# Fitting a nanobody to a glutaredoxin domain

The surface this nanobody covers belongs to a bacterial glutaredoxin domain-containing protein. It combines an arginine-bearing helix with neighbouring loops that offer hydrophobic side chains and exposed backbone. Nothing here is measured: the structures and outcomes all come from computational prediction.

Target sequence: MVYLLFTYPNCPNCESLKDSLSSRGIEYEELDLTRKESRQRIREFLQVLKRDESGGIILPTLIIKEGEEVKAVLNSREEFEQWWPSKE

Starting nanobody: QVQLVESGGGLVQAGGSLRLSCAASGYTYDIFIIGWFRQAPGKEREGVAAMFLRIDETLYADSVKGRFTISRDKGKNTVYLQMDSLKPEDTATYYCAAEILSPDEEDYIQWGQGTQVTVSS

Modelled complex:
């Protein structure tokens, strides 16, 4: 399982989700979208990203994948904690 | 699809001011960064100023810091470049550009058509 976390600065929801991942000893790659490399990386997932009512990408976004398969697209600590018991 | 239209260019004397506007339309929710580039004849296009729309953070080229200010009007999806203390070396075509986070990769960066700024001595 590979964990990719797309974030931005001054994001309390990002910090809350990081806390949940770290408390479980989960190794994840943080991809701050103020960095060009992170913006290039997120483009791989544009077809699966969730968007709000205005059409904007919901952030943070946690991509959980195995090989080429996206297993989950999660936008909050609450969503991640609901997903975690059902993982392989 | 995002469309960008620049306006506000013109001829001004050194030390003067101009205000450029960039009106964005279409799927503007896909815009993550919008900013200004410039290109003088025979030179490479260079970044001038940019804004991260989600967090209102700004970046400036060193050559324009303290003289140029980027801002936005959320109500009209318009981004501005206030250019003060203009110098002859600021003469260039100024382009608005946006980095797009769209499902379609073909429209990764959208460019406006450009507006001319000429600063005379």

Numbering runs sequentially along each chain, without an antibody scheme. At the outset, the binder's Asp30 in CDR1 pairs with target Arg51, its CDR2 rests against target Tyr8 and Thr34, and its Glu99 in CDR3 pairs with target Arg39. Each mutant is built from, and compared with, the best design so far, called the template.

## 1. I55F

What is I55F likely to do to binding?

Prediction: Likely enhance it. In CDR2, Ile55 rests only on target Tyr8, whereas phenylalanine also reaches target Pro9, Leu33, Thr34 and Leu59. The broader ring probably covers this largely nonpolar patch better. This mutant becomes the template.

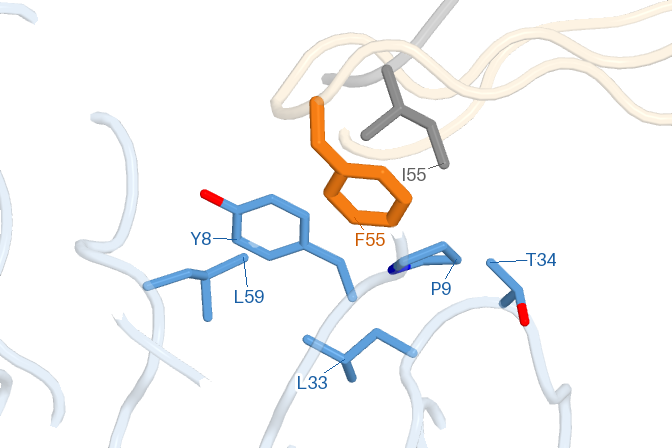
I55F beside target Tyr8, Pro9 and Leu33, with the old side chain gray, the new one orange and target residues blue. Throughout, dashed lines are the polar contacts of just the one model drawn; only those that persist from model to model count as bonds in the text.

## 2. I33G/E99D/Y108D

Is the I33G/E99D/Y108D mutant a stronger binder?

Prediction: No, far weaker. In the template, binder Ile33 grazes target Arg39, Glu99 forms a salt bridge with that arginine, and Tyr108 lies against target Arg43. The mutant cannot be placed reliably, so its contacts are unknown. Shortening these side chains together may strip away support along the helix.

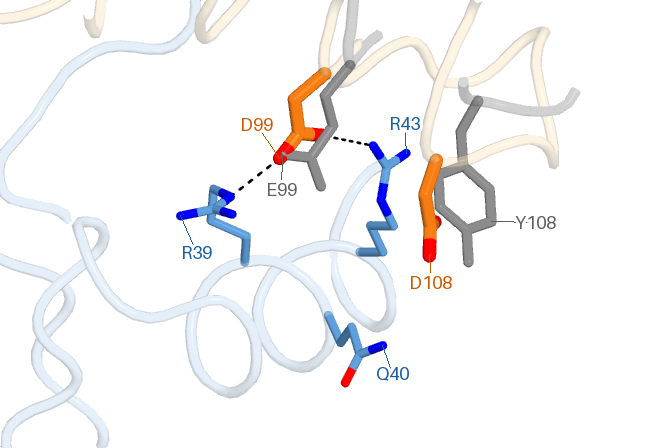
Y108D and E99D with target Arg39, Gln40 and Arg43.

## 3. F55R/L101D

Which direction does binding move with F55R/L101D?

Prediction: Sharply downward. Binder Phe55 covers the nonpolar patch, while Leu101 in CDR3 leans on target Arg43. No dependable pose emerges for the mutant. Charges may be costly where hydrophobic side chains sit against the target, though neither change is tested alone.

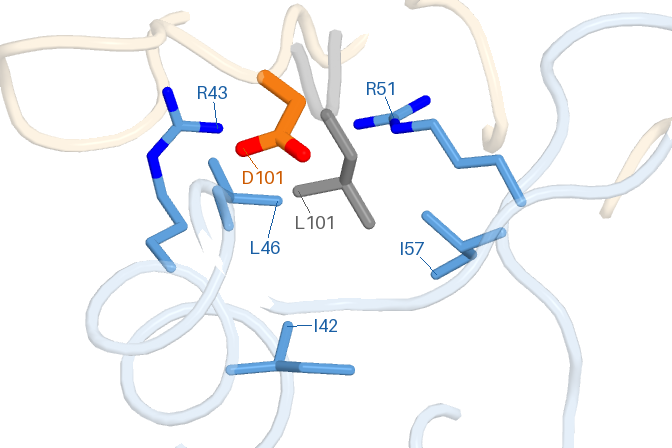
L101D laid onto the template's pose, near target Ile42, Arg43 and Ile57.

## 4. E99Y/P103K

Is E99Y/P103K likely to make the binder stickier toward the target?

Prediction: No, likely less sticky. Binder Tyr99 still lies against target Arg39 but cannot make glutamate's salt bridge. Binder Lys103 gives up proline's contact with target Gln47 and only brushes target Leu46. Removing an acid and adding a base plausibly suits this arginine-rich surface poorly.

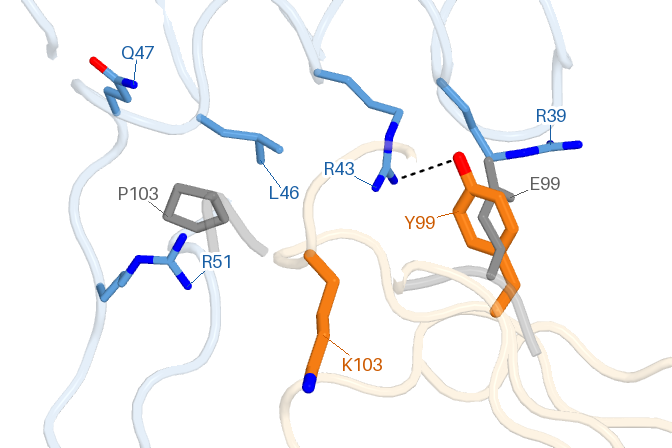
E99Y and P103K with target Arg39, Leu46 and Gln47.

## 5. S102G/P103A

Does S102G/P103A improve, impair or maintain binding?

Prediction: It likely improves it. Binder Ser102 only skims the target, and Pro103 rests on target Gln47. Afterward, the backbones of Gly102 and Ala103 hydrogen-bond to target Arg51 and Arg43, respectively, and binder Leu101 gains target Arg39 and Ile42. A less constrained CDR3 may settle closer. Both changes enter the template.

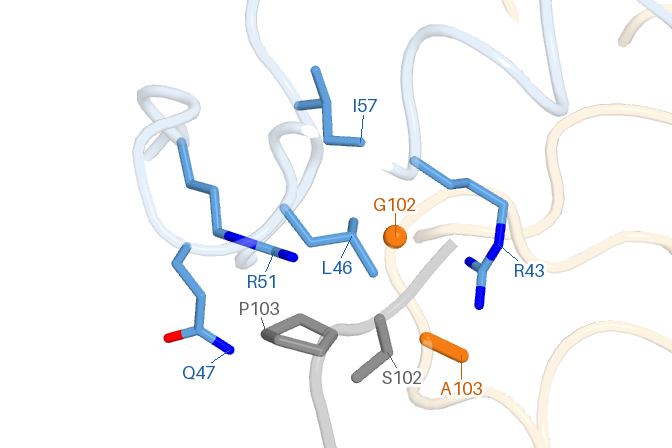
S102G and P103A with target Arg43, Gln47 and Arg51.

## 6. I33V/E57Y/Y108W

For binding to the target, is I33V/E57Y/Y108W an upgrade or a downgrade?

Prediction: An upgrade. In CDR2, Tyr57 lies against target Pro9 and Thr34, where glutamate makes little contact. Binder Trp108 keeps target Arg43 and adds its neighbour Gln40, while binder Val33 remains marginal. Added aromatic surface may explain the gain, but the credit cannot be divided. All three changes are carried forward.

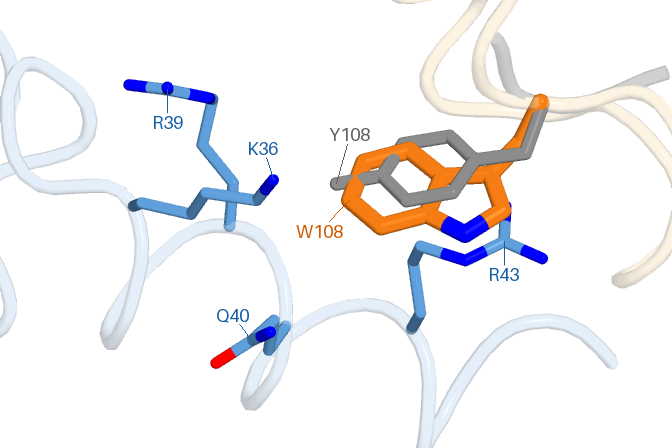
Y108W with target Arg39, Gln40 and Arg43.

## 7. Y29E/F52Q

What is Y29E/F52Q likely to do to binding?

Prediction: Likely diminish it greatly. Binder Tyr29 touches target Ser54 and hydrogen-bonds to its backbone, whereas Glu29 finds no lasting partner. Binder Phe52 lies against target Thr34 and Arg39, but Gln52 merely grazes target Leu33. These flexible polar replacements seem unable to stand in for the pair of rings.

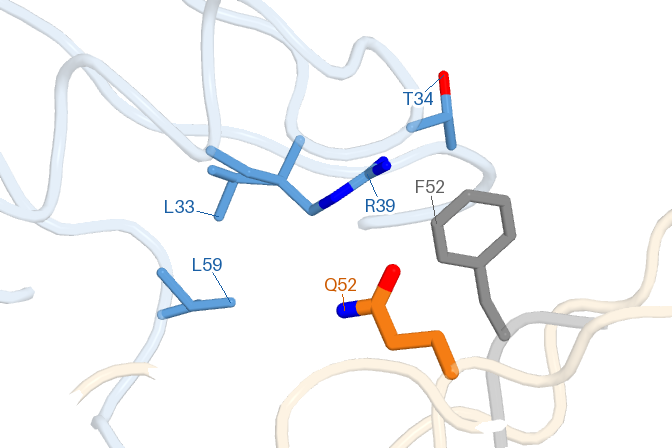
F52Q with target Leu33, Thr34 and Arg39.

## 8. G102R

Is the G102R mutant a stronger binder?

Prediction: No, weaker. The backbone hydrogen bond at binder position 102 switches from target Arg51 to Arg43, and neighbouring Leu101 loses target Arg39 and Ile42. A long, positive side chain among the target's arginines probably unsettles the loop.

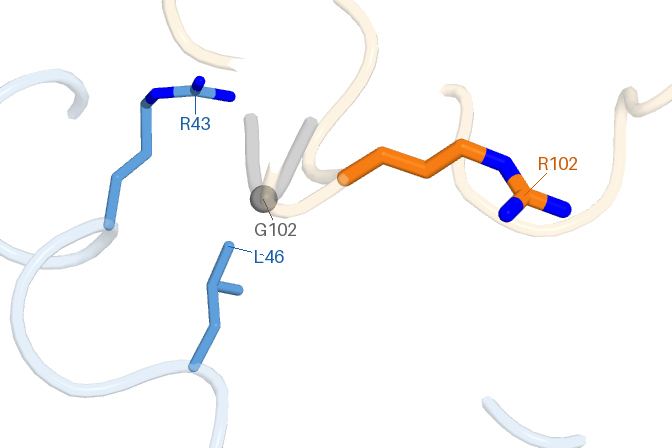
G102R near target Arg43 and Leu46, with the template laid onto the new pose.

## 9. F52E/I109D

Which way does binding move with F52E/I109D?

Prediction: Steeply downward. Binder Asp109 turns a glancing contact with target Lys36 into a salt bridge. However, Glu52 loses the ring's contacts with target Thr34 and Arg39, only brushing target Arg43, and the nanobody sits differently. Complementary charge alone appears insufficient to preserve the fit.

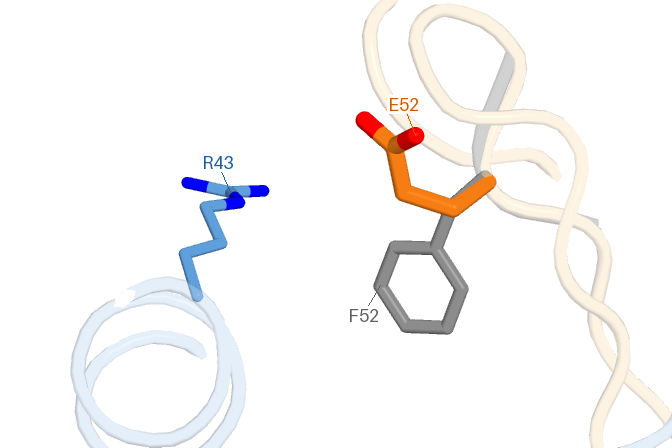
F52E near target Arg43, with the template laid onto the new pose.

## 10. Y57A/A103Y/D104Y

Is Y57A/A103Y/D104Y likely to make the binder stickier?

Prediction: No, likely less sticky. Binder Ala57 loses target Pro9 and scarcely reaches target Thr34. Binder Tyr103 trades a backbone bond to target Arg43 for contacts with target Gln47 and Arg51, while position 104 stays peripheral. The new rings apparently fail to offset losses at position 57 and around binder Leu101.

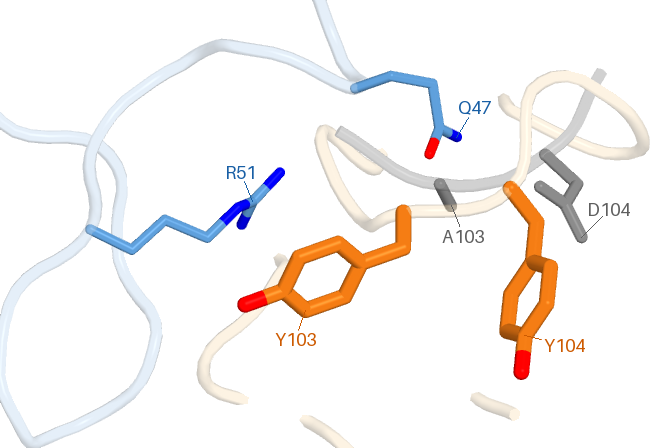
A103Y and D104Y near target Gln47 and Arg51, with the template laid onto the new pose.

## 11. F32L/D104E

Would you expect F32L/D104E to improve, impair or maintain binding?

Prediction: It likely impairs it. In CDR1, Phe32 spans target Leu33, Arg39 and Leu59, but leucine retains only the arginine. Binder position 104 makes little contact with either acid. Losing the ring is the likelier cause, although the changes are not separated.

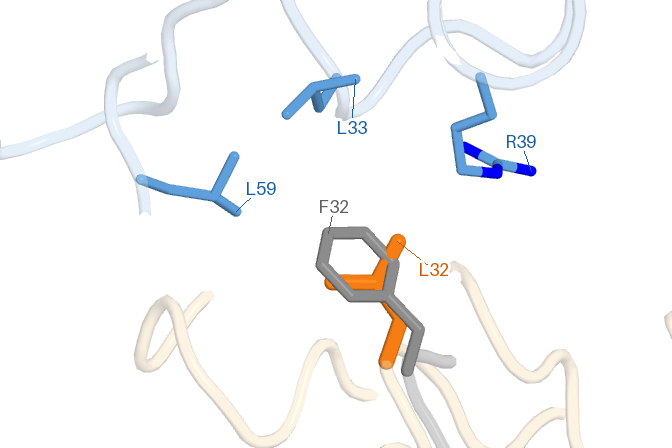
F32L with target Leu33, Arg39 and Leu59.

## 12. D30N/L101Y

Is D30N/L101Y an upgrade or a downgrade for binding?

Prediction: A downgrade. Binder Asn30 hydrogen-bonds to target Arg51, which aspartate only skims in this template. Binder Tyr101 keeps target Ile57 and reaches target Leu46, but gives up leucine's hold on target Arg39, Ile42 and Arg43. Binder Gly102 also loses its backbone bond, suggesting that the ring displaces the loop.

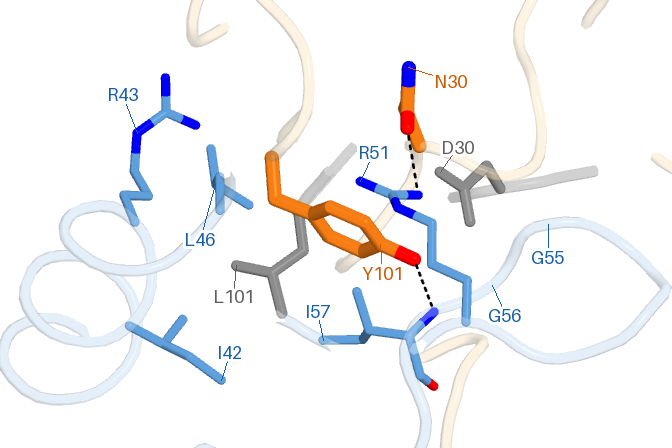
L101Y and D30N with target Ile42, Leu46, Arg51 and Ile57.

## 13. L101W

What is L101W likely to do to binding?

Prediction: Likely diminish it. Tryptophan keeps target Ile42 and Ile57 and adds target Leu46, but no longer nestles against target Arg39 and Arg43. Binder Gly102 again loses its bond to target Arg51. This single change suggests that shape matters here as well as hydrophobicity.

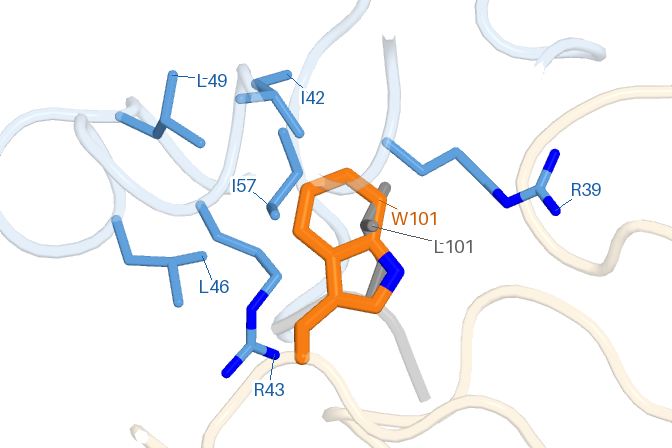
L101W among target Arg39, Ile42, Leu46 and Ile57.

## 14. E99W/E105Q

Is the E99W/E105Q mutant a stronger binder?

Prediction: No, much weaker. The CDR3 glutamates at 99 and 105 form salt bridges with target Arg39 and Arg43, respectively. Binder Trp99 touches both arginines and Gln105 offers a backbone hydrogen bond, but both charge pairs vanish and binder Leu101 loses much of its packing. Neutral contacts seem a poor substitute.

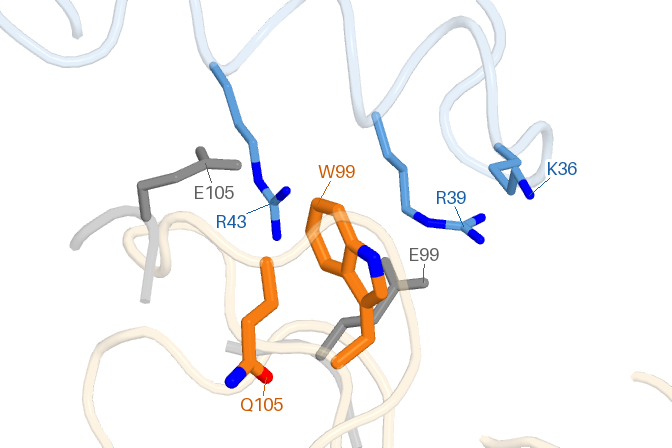
E99W and E105Q with target Lys36, Arg39 and Arg43.

## 15. D30Y/E99D

Which direction does binding move with D30Y/E99D?

Prediction: Far downward. Binder position 30 remains marginal as tyrosine. Binder Asp99 keeps the salt bridge to target Arg39 but loses glutamate's packing against it, and binder Leu101 also loses that arginine. Reach may matter alongside charge, though Tyr30 could share the blame.

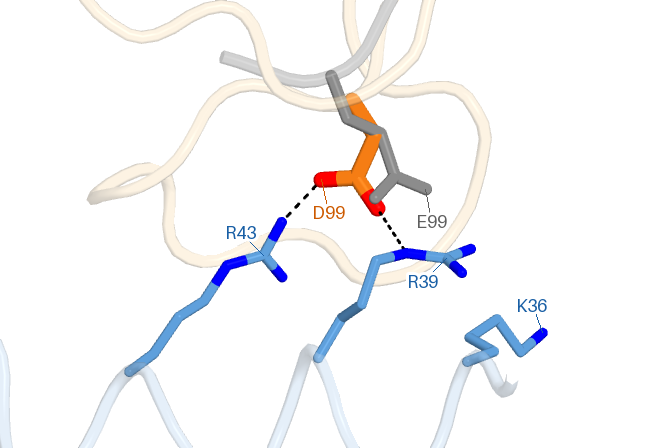
E99D with target Lys36, Arg39 and Arg43.

## 16. D30R

Is D30R likely to make the binder stickier toward the target?

Prediction: No, likely less sticky. Binder Asp30 lightly touches target Arg51, Gly55 and Gly56, while arginine makes no consistent contact. Neighbouring Tyr29 also loses its packing against target Ser54. Repulsion from target Arg51 is a plausible reason.

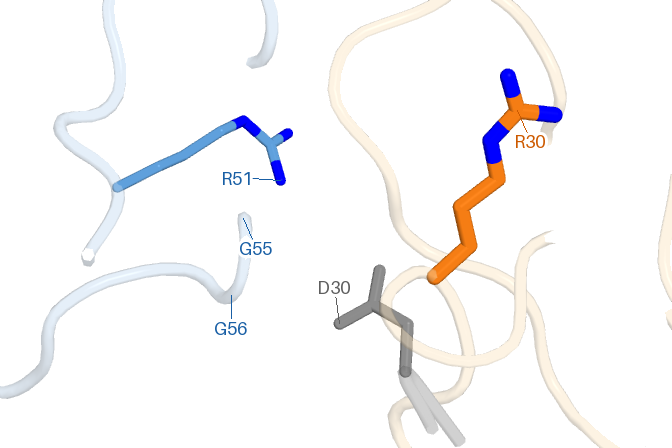
D30R with target Arg51, Gly55 and Gly56.

## 17. F55N/G102E

Does F55N/G102E improve, impair or maintain binding?

Prediction: It likely impairs it severely. Binder Asn55 keeps target Tyr8 and exchanges packing against target Pro9 for a hydrogen bond to its backbone. Binder Glu102 replaces glycine's backbone bond to target Arg51 with a salt bridge. These attractive contacts do not explain the drop; losing the ring and glycine's flexibility might.

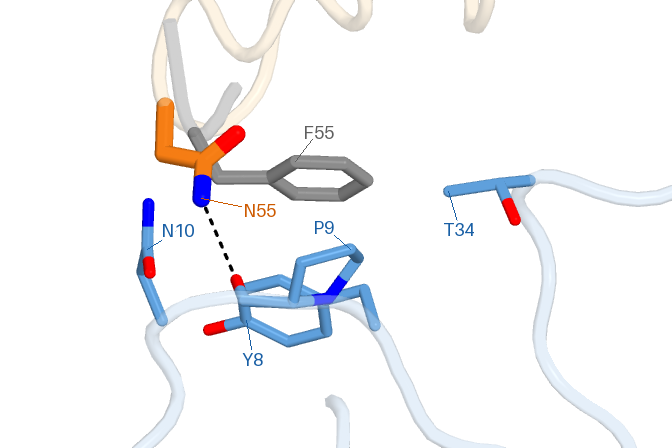
F55N with target Tyr8, Pro9 and Thr34.

## 18. W108H

For binding to the target, is W108H an upgrade or a downgrade?

Prediction: Neither; a sideways move. Binder His108 loses target Gln40 but still lies against target Arg43, so a smaller ring seems sufficient. The template keeps tryptophan.

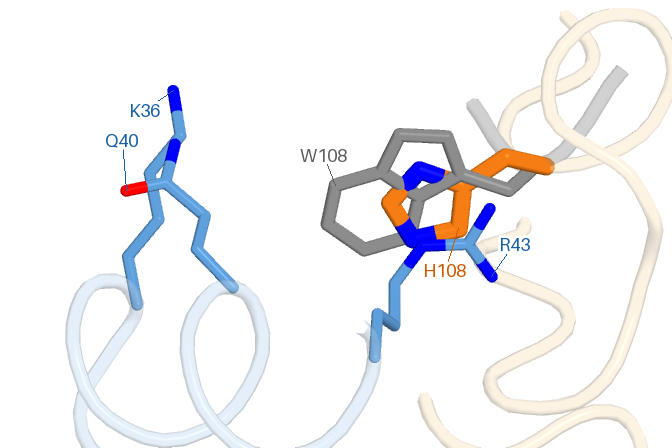
W108H with target Lys36, Gln40 and Arg43.

## What does this target want?

The best design carries I33V/I55F/E57Y/S102G/P103A/Y108W and is predicted to bind far better than the starting nanobody, with a confidently modelled interface.

Final sequence: QVQLVESGGGLVQAGGSLRLSCAASGYTYDIFVIGWFRQAPGKEREGVAAMFLRFDYTLYADSVKGRFTISRDKGKNTVYLQMDSLKPEDTATYYCAAEILGADEEDWIQWGQGTQVTVSS

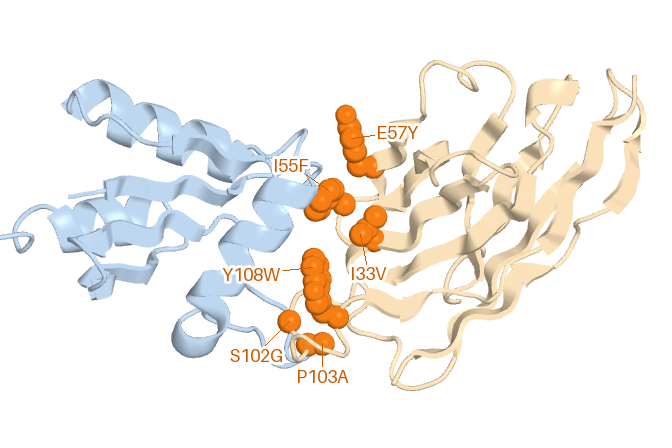
The final complex, with the target pale blue, the binder pale orange and side chains that differ from the start as orange spheres.

The predictions favor aromatic side chains in CDR1 and CDR2. Binder Phe55, whose benefit is shown by a single change, covers target Tyr8 and Pro9. Binder Phe32, Phe52 and Tyr57 gather around target Leu33, Thr34 and Arg39, and Tyr29 meets target Ser54, although their support comes from combined changes.

In CDR3, they favor glutamates at 99 and 105 facing target Arg39 and Arg43, leucine at 101 between the helix and target Ile57, and small residues at 102 and 103 that bond through their backbones. At 108, either tryptophan or histidine serves against target Arg43.

They disfavor arginine at binder positions 30 and 102 and bulky rings at 101, along with mutants that shorten or neutralize Glu99 or remove the contacting rings of CDR1 and CDR2. On this arginine-rich surface, predicted binding is best when charge pairing comes with close packing.